# Nanobody variants against Emticicia CsbD

The target is general stress protein CsbD from Emticicia, possibly a single domain of it: MNREQLKEEWKVQKSKLLKKFSVLTEDDLFFREGHKDEMLERLQLILGKNKEELIMVFDAINQKQAKA

The starting nanobody, numbered sequentially along its chain: QVQLVESGGGLVQAGDSLRLSCAASGRTLGLRAMGWFRQAPGKERERVASITLLGGPPDYADSVKGRFTISRDNAKRTLYLQMNTLKPEDTAVYYCAAAPRRRLFYWGQGTQVTVSS

Predicted complex (target, then binder):
Amino acid sequence: MNREQLKEEWKVQKSKLLKKFSVLTEDDLFFREGHKDEMLERLQLILGKNKEELIMVFDAINQKQAKA
Amino acid sequence: QVQLVESGGGLVQAGDSLRLSCAASGRTLGLRAMGWFRQAPGKERERVASITLLGGPPDYADSVKGRFTISRDNAKRTLYLQMNTLKPEDTAVYYCAAAPRRRLFYWGQGTQVTVSS
């Protein structure tokens, strides 16, 4: 999967996350290249979830995208 | 910009208590959440406790529930972590973290907590 495809997949994931968690804003999901881990740690603070719980959330969202 | 400075770490015995402090300075009005992470040798950094600055109850990792209490003193802009009934498994560098409204995530330099049996 190339870089443009990964960016488009992330756009779809962001939209679903924003719908699922009304407390989140687009800025909460922003990260620079190489700083995704900081975004994930921010989500852990805001959502009160451990890393494992976030992975489960992302997996659930990805499964829905794959079936579309 | 926000600066975070932790203090209160040290060497204690199992069963002891410690209170960590995190002094926040700078443009702290833009912060939405704060919390504590820890990193033990050879392990990934993990969230310990968090609080939103808009209210609501604190949240804790399962491994520290009932033993640790996060709190904040608004007047001093200081975040606390009260750690009771410490276990050797709590040994780690503890980091204060702050999440602003935009883009950046702030870390302190960390404070070492060592719990001997």

All structures and binding outcomes here are predictions from modelled interfaces, not measurements.

## CDR3 and its neighbors

The first variant carries Arg102Lys, Arg103His and Phe105Trp in CDR3. In the starting parent, Arg102 forms a salt bridge with target Asp27, Arg103 rests on target Phe30, and Phe105 covers target Glu41, Arg42 and Leu45. In silico, affinity declines. Trp105 and His103 keep the old partners, but Lys102 only grazes Asp27, so weaker charge pairing may contribute.

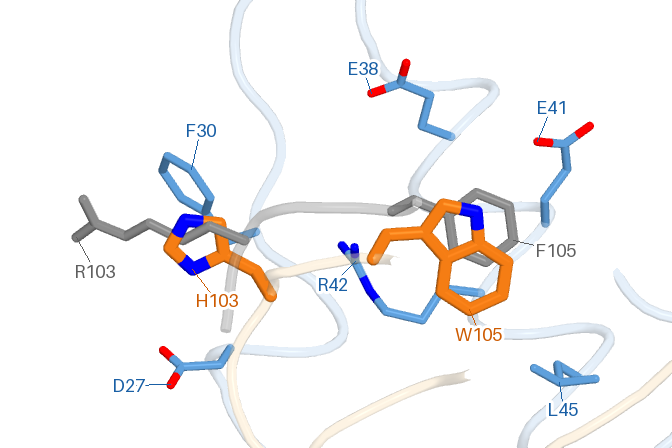
Phe105Trp and Arg103His near target Asp27, Phe30, Glu41, Arg42 and Leu45, with old side chains gray, new ones orange and target residues blue. Dashes in these pictures mark polar contacts in a single prediction; only those that persist from model to model count as bonds in the text.

Next come Ser50Lys, Asp59Gly, Ala99Arg and Phe105Asp. Ser50 and Phe105 both contact target Leu45, Asp59 meets target Gly48, and Ala99 brushes target Arg42 and Leu45. Predicted binding weakens. The pose shifts: Arg99 pairs with target Asp27 and Asp28, close to the like-charged Arg42, and Asp105 pairs with Arg42. The new salt bridges apparently do not repay the packing lost at Leu45 and Gly48.

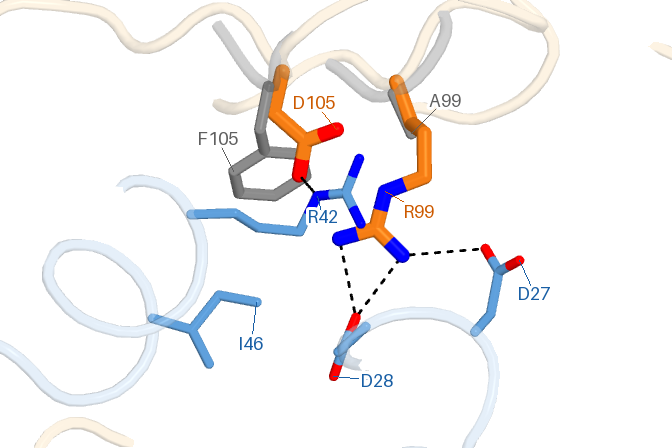
Ala99Arg and Phe105Asp near target Asp27, Asp28 and Arg42, with the parent laid onto the new pose.

Another variant combines Arg32Lys, Leu54Gly and Phe105Ile. Arg32 in CDR1 bonds to the target's Val23 backbone and Asp28, Leu54 has no lasting contact, and Phe105 lies over target Glu41, Arg42 and Leu45. The modelled binder holds the target more firmly and becomes the parent. Lys32 keeps both polar links and, along with Ala33, now meets target Ile46. Ile105 retains Glu41 and Leu45, while binder Phe37 reaches target Gln44. Smaller side chains may allow closer seating, though no single substitution can take the credit.

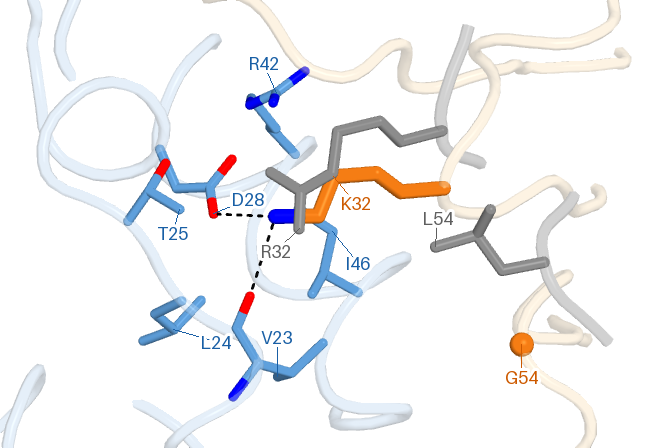
Arg32Lys and Leu54Gly, shown with target Val23, Asp28 and Ile46.

Ala33Pro, Ser50Thr, Ala97Gly and Pro100Ile follow. Ala33 and Ser50 sit against target Leu45, Ala97 grazes it, and the Pro100 backbone hydrogen-bonds to target Arg42. Computed affinity falls far below the parent's. No reliable complex emerges, so crowding around Leu45 or distorted loops are only guesses.

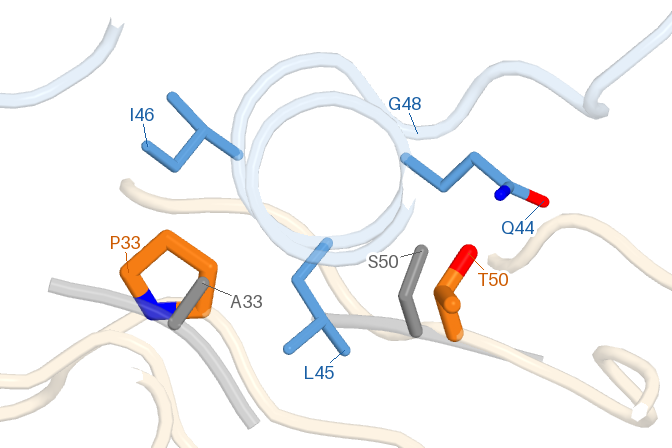
Ala33Pro and Ser50Thr beside target Gln44, Leu45 and Ile46.

## The CDR3 tip

Pro100His and Arg103Leu replace a residue bonded to target Arg42 and one lying against target Asp27 and Phe30. Binding is predicted to weaken. Both newcomers make only glancing contact, and binder Arg102 loses its backbone bond to Arg42. Leucine probably lacks the reach and charge that suit the aspartate and aromatic ring.

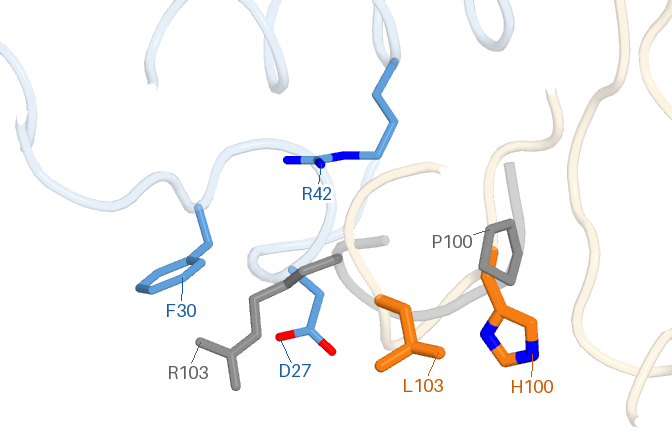
Arg103Leu and Pro100His near target Asp27, Phe30 and Arg42.

Pro100Ala and Arg102His change residues whose backbones both bond to target Arg42. In the model, the binder holds less firmly. Both bonds go, although Arg103 picks one up, and Lys32 loses target Val23 and Ile46. The disturbance seems to spread to CDR1.

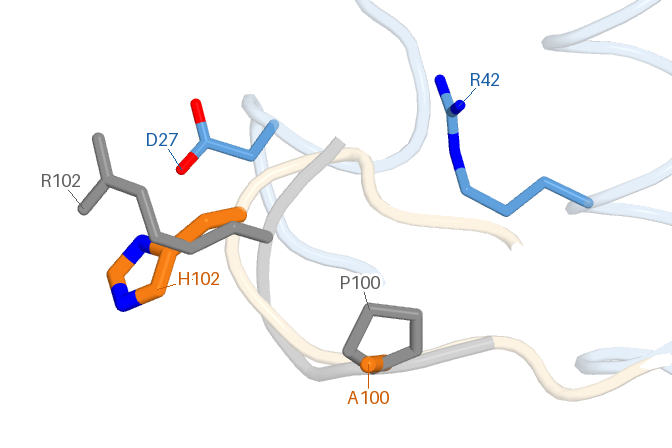
Arg102His and Pro100Ala near target Asp27 and Arg42.

Pro100Ala returns with Arg101Lys, Arg103Lys and Leu104Ala. Arg103 contacts target Asp27 and Phe30, and the other three bond to target Arg42 through their backbones. In silico, affinity is on par with the parent, which stays. Those backbone bonds disappear, but Lys103 forms one and keeps both partners. A long cation at 103 may matter more than which backbone group meets Arg42.

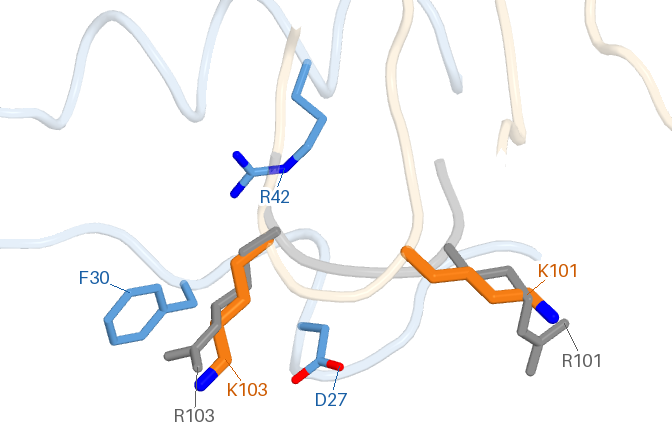
Arg103Lys and Arg101Lys near target Asp27, Phe30 and Arg42.

## Facing target Leu45 and Ile46

The next set is Ala33Asn, Asp59Tyr, Ala98Asp and Leu104Ile. Ala33 contacts target Leu45 and Ile46, Asp59 meets target Gly48, Ala98 skims Leu45, and the Leu104 backbone bonds to target Arg42. Predicted binding weakens sharply. The model finds no dependable arrangement. Larger, polar groups beside a hydrophobic patch are a plausible cause.

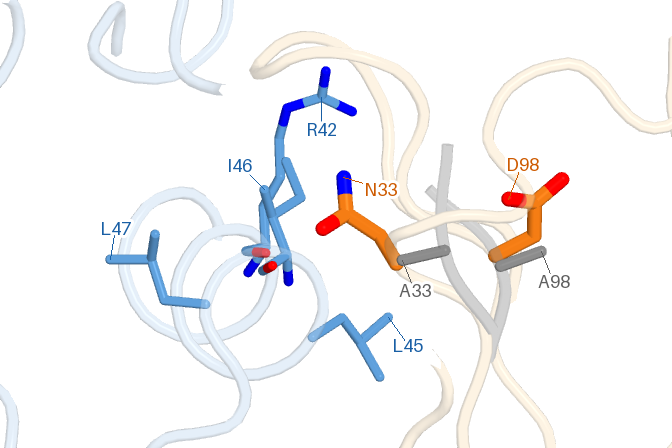
Ala33Asn and Ala98Asp near target Arg42, Leu45 and Ile46, with the variant laid onto the parent's pose.

Thr52Gln alone lengthens a CDR2 residue that only brushes target Leu45 and Ile46. The binder is expected to hold just as firmly, and the parent stays. Gln52 hydrogen-bonds to the Ile46 backbone, perhaps gaining little over the water it displaces.

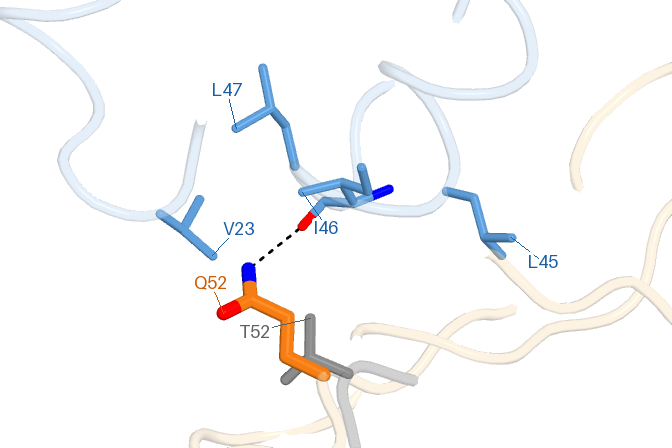
Thr52Gln beside target Val23, Leu45 and Ile46.

Lys32Tyr, Ser50Asn, Ala99Tyr and Pro100Tyr come together. Lys32 engages target Val23, Asp28 and Ile46, Ser50 touches target Leu45, and Ala99 and Pro100 meet target Arg42. Computed affinity declines steeply. No trustworthy pose remains. The aromatic rings probably overfill the site, and tyrosine cannot replace the lysine's salt bridge.

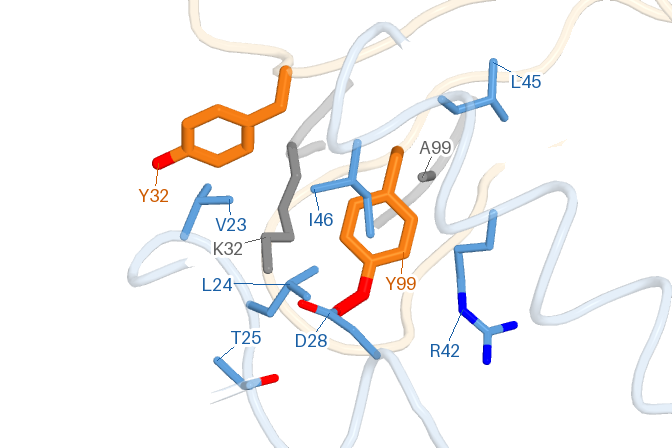
Lys32Tyr and Ala99Tyr near target Val23, Asp28, Arg42 and Ile46.

## Around target Arg42

Ala97Asp, Ala98Met and Leu104Asn alter two alanines that graze target Leu45 and a leucine whose backbone bonds to target Arg42. Modelled binding weakens. Asp97 pairs with Arg42 but sits near the like-charged target Glu41. Met98 gains a backbone bond to Arg42, while positions 100, 102 and 104 lose theirs and Arg103 leaves target Phe30. Repulsion and a displaced loop could both contribute.

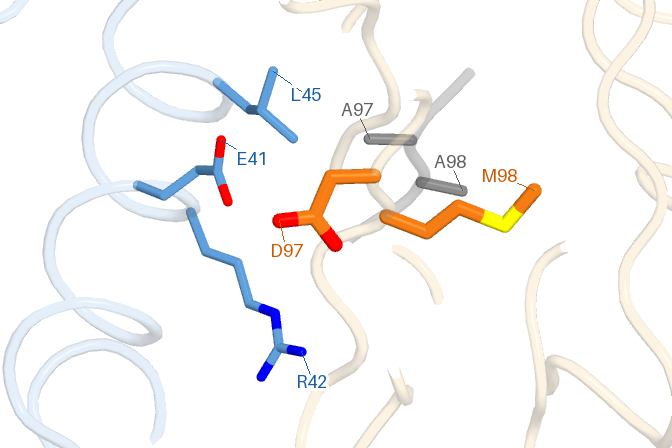
Ala97Asp and Ala98Met near target Glu41, Arg42 and Leu45.

Leu104Asp is then tested alone, at the same backbone link to target Arg42. The binder is predicted to hold more firmly and becomes the parent. Asp104 keeps that bond, yet lies near the like-charged target Glu38, and binder Phe37 loses target Glu41. The contacts do not explain the gain.

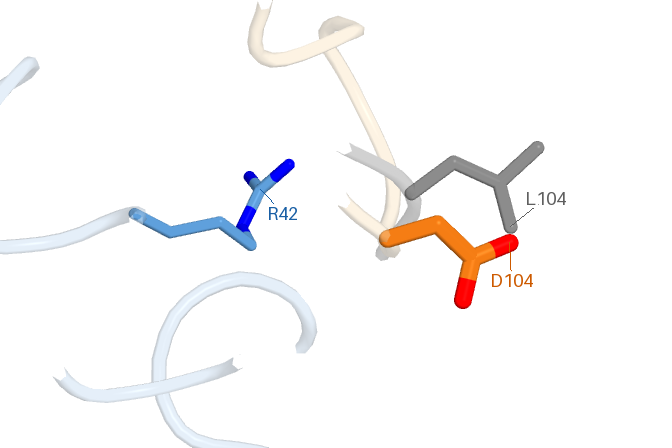
Leu104Asp beside target Arg42.

## CDR2 and CDR3

Thr52Arg is paired with Pro100Ser. Thr52 now rests on target Ile46, and the Pro100 backbone bonds to target Arg42. In silico, affinity improves, and both substitutions are carried forward. Arg52 lies against Ile46 and bonds to its backbone, Ala99 also reaches Ile46, and Lys32 settles against target Asp28. CDR3 gives up several bonds to Arg42 and the salt bridge from Arg102 to target Asp27. Better coverage of Ile46 may outweigh these losses, though neither substitution is isolated.

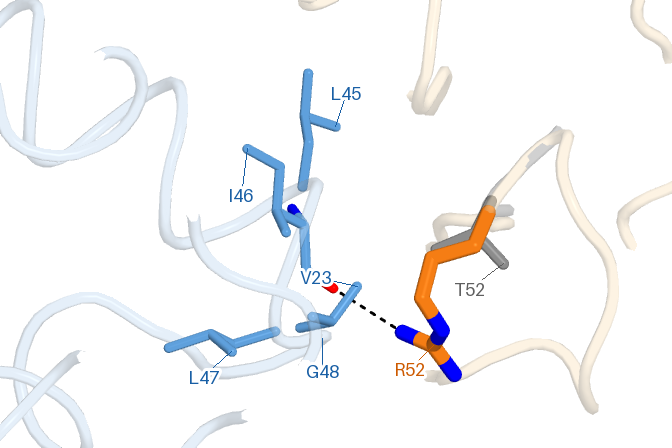
Thr52Arg beside target Val23, Leu45 and Ile46.

Pro57Ile and Arg101Lys change a residue with no lasting target contact and one that skims target Asp27. Predicted binding holds steady, and the parent stays. Contacts are unchanged, as expected for peripheral positions.

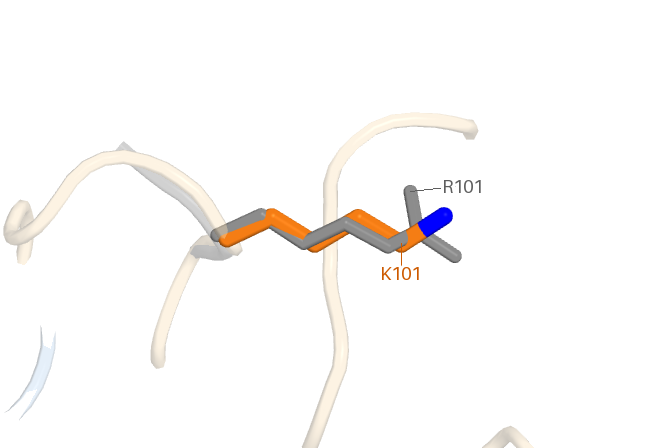
Arg101Lys, with no target residue near enough to draw.

Pro57Asn accompanies Arg101Lys at the same two sites. The modelled binder holds just as firmly and is not carried forward. Asn57 also stays clear of the target, suggesting that polarity matters little here.

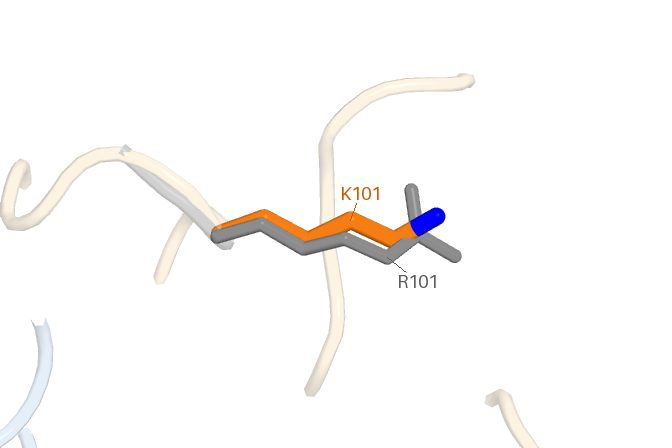
Arg101Lys in the Pro57Asn variant, with no target residue in drawing range.

## The core and its rim

Ala98Leu and Ile105Gln replace a residue that grazes target Leu45 and one that lies on target Glu41 and Arg42. Computed affinity drops far below the parent's. Gln105 hydrogen-bonds to Arg42 and the target's Glu38 backbone, but Leu98 adds no packing, Ala99 leaves Arg42, and Arg52 loses its bond to target Ile46. Polar bonds seem a poor substitute for nonpolar contact at 105, although bulk at 98 could also be responsible.

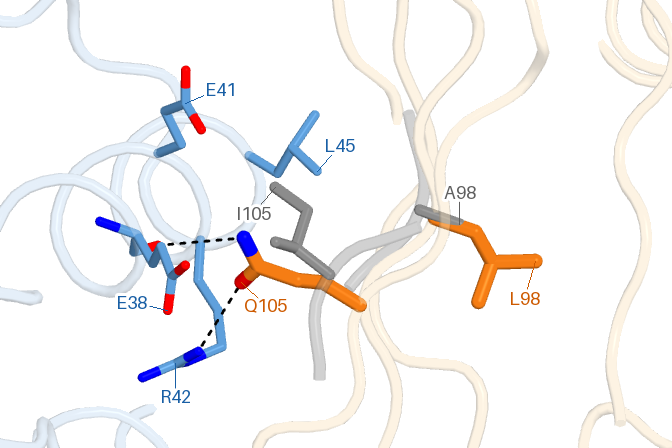
Ile105Gln and Ala98Leu near target Glu38, Glu41, Arg42 and Leu45.

Gly30Ser, Gly55Asp, Pro58Thr and Asp104Gln follow. The first three binder positions make no persistent contact, and Asp104 now only brushes target Arg42. Predicted binding improves, making this the parent. The new residues stay just as peripheral, while Arg52 gains target Val23. An indirect effect on loop shape is possible, but the contacts explain little.

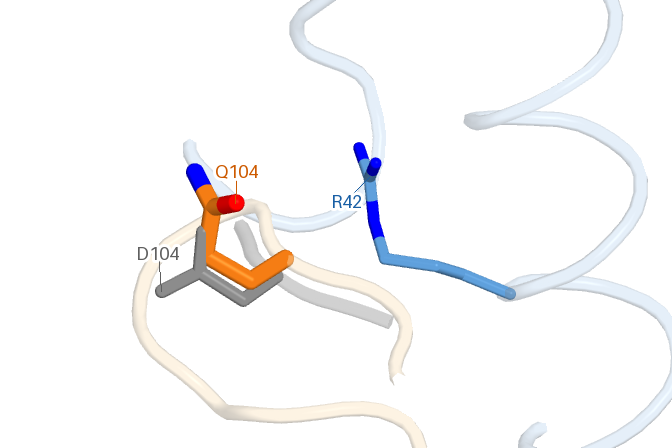
Asp104Gln beside target Arg42.

Ala97Gly, Ser100Glu, Arg103Leu and Ile105Val all fall in CDR3. Ala97 grazes target Leu45, Ser100 grazes target Asp28, and Ile105 covers target Glu41 and Arg42. Arg103 pairs with target Asp27, rests on target Phe30 and bonds to Arg42 through its backbone. The binder is expected to hold less firmly. Leu103 keeps only the backbone bond, and binder Arg45 loses its salt bridge to Glu41. Val105 reaches Leu45, and Arg101 and Arg102 move against Asp27, apparently without making up the difference.

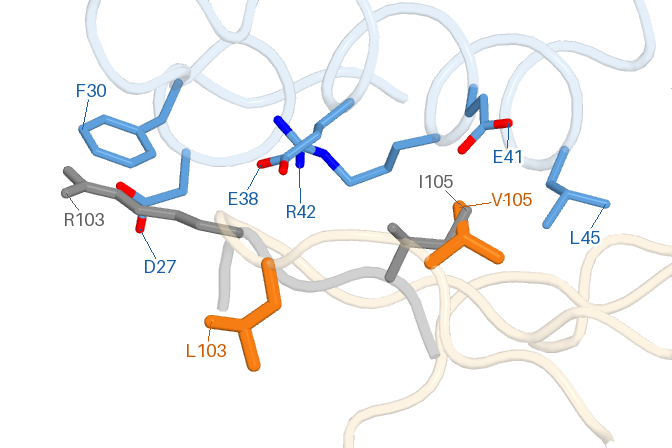
Ile105Val and Arg103Leu near target Asp27, Phe30, Glu41, Arg42 and Leu45.

Gly35Val adds a branched side chain where the binder just skims target Leu45. In silico, affinity declines severely. The complex can no longer be modelled reliably, and this substitution alone is responsible. Valine probably takes up room that Leu45 needs.

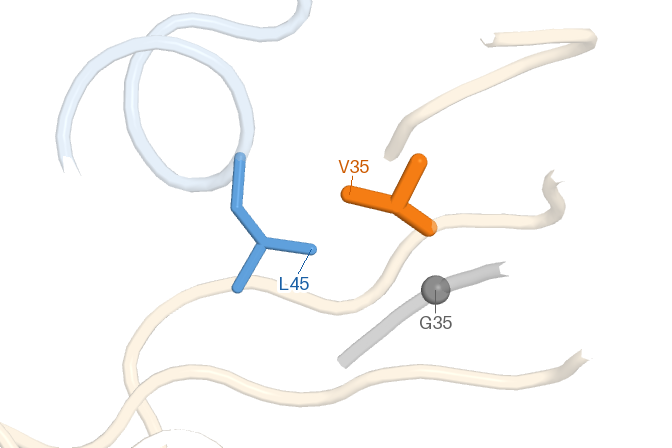
Gly35Val beside target Leu45.

## What the target favors

The best design carries Gly30Ser, Arg32Lys, Thr52Arg, Leu54Gly, Gly55Asp, Pro58Thr, Pro100Ser, Leu104Gln and Phe105Ile. It has a confidently modelled interface and is predicted to bind far better than the start.

Its sequence: QVQLVESGGGLVQAGDSLRLSCAASGRTLSLKAMGWFRQAPGKERERVASIRLGDGPTDYADSVKGRFTISRDNAKRTLYLQMNTLKPEDTAVYYCAAASRRRQIYWGQGTQVTVSS

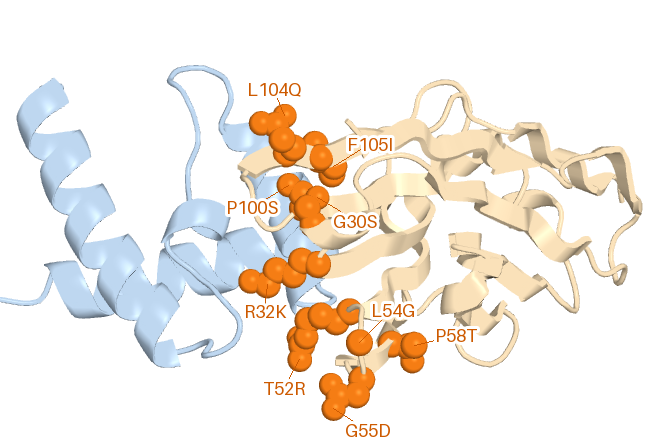
The whole final complex, with the target pale blue, the binder pale orange and side chains that differ from the start as orange spheres.

The predictions favor a snug seat for target Leu45 and Ile46, lined by small binder residues at 33, 35, 50 and 99 and flanked by Phe37. Position 105 appears to suit a mid-sized nonpolar side chain such as isoleucine, lying with Trp107 against target Glu41.

Around this core, they favor long, positively charged binder side chains. Lys32 serves target Asp28 and the Val23 backbone, Arg52 covers target Val23 and Ile46, and Arg103 spans target Asp27 and Phe30, where lysine also seems tolerated. Framework Arg45 pairs with target Glu41, and framework Arg47 lies along target Gln44, Gly48 and Lys49, though neither is varied here. Binder positions 57 and 101 appear permissive, and 104 accepts aspartate or glutamine.

The predictions argue against bulk at binder position 35. Less directly, since these changes come in combinations, they disfavor enlarging 33, 50 or 97 to 99, removing the charge at 32 or 103, and making 105 polar. An extra hydrogen bond or salt bridge does not by itself improve predicted binding, least of all when it costs packing around the target's helix.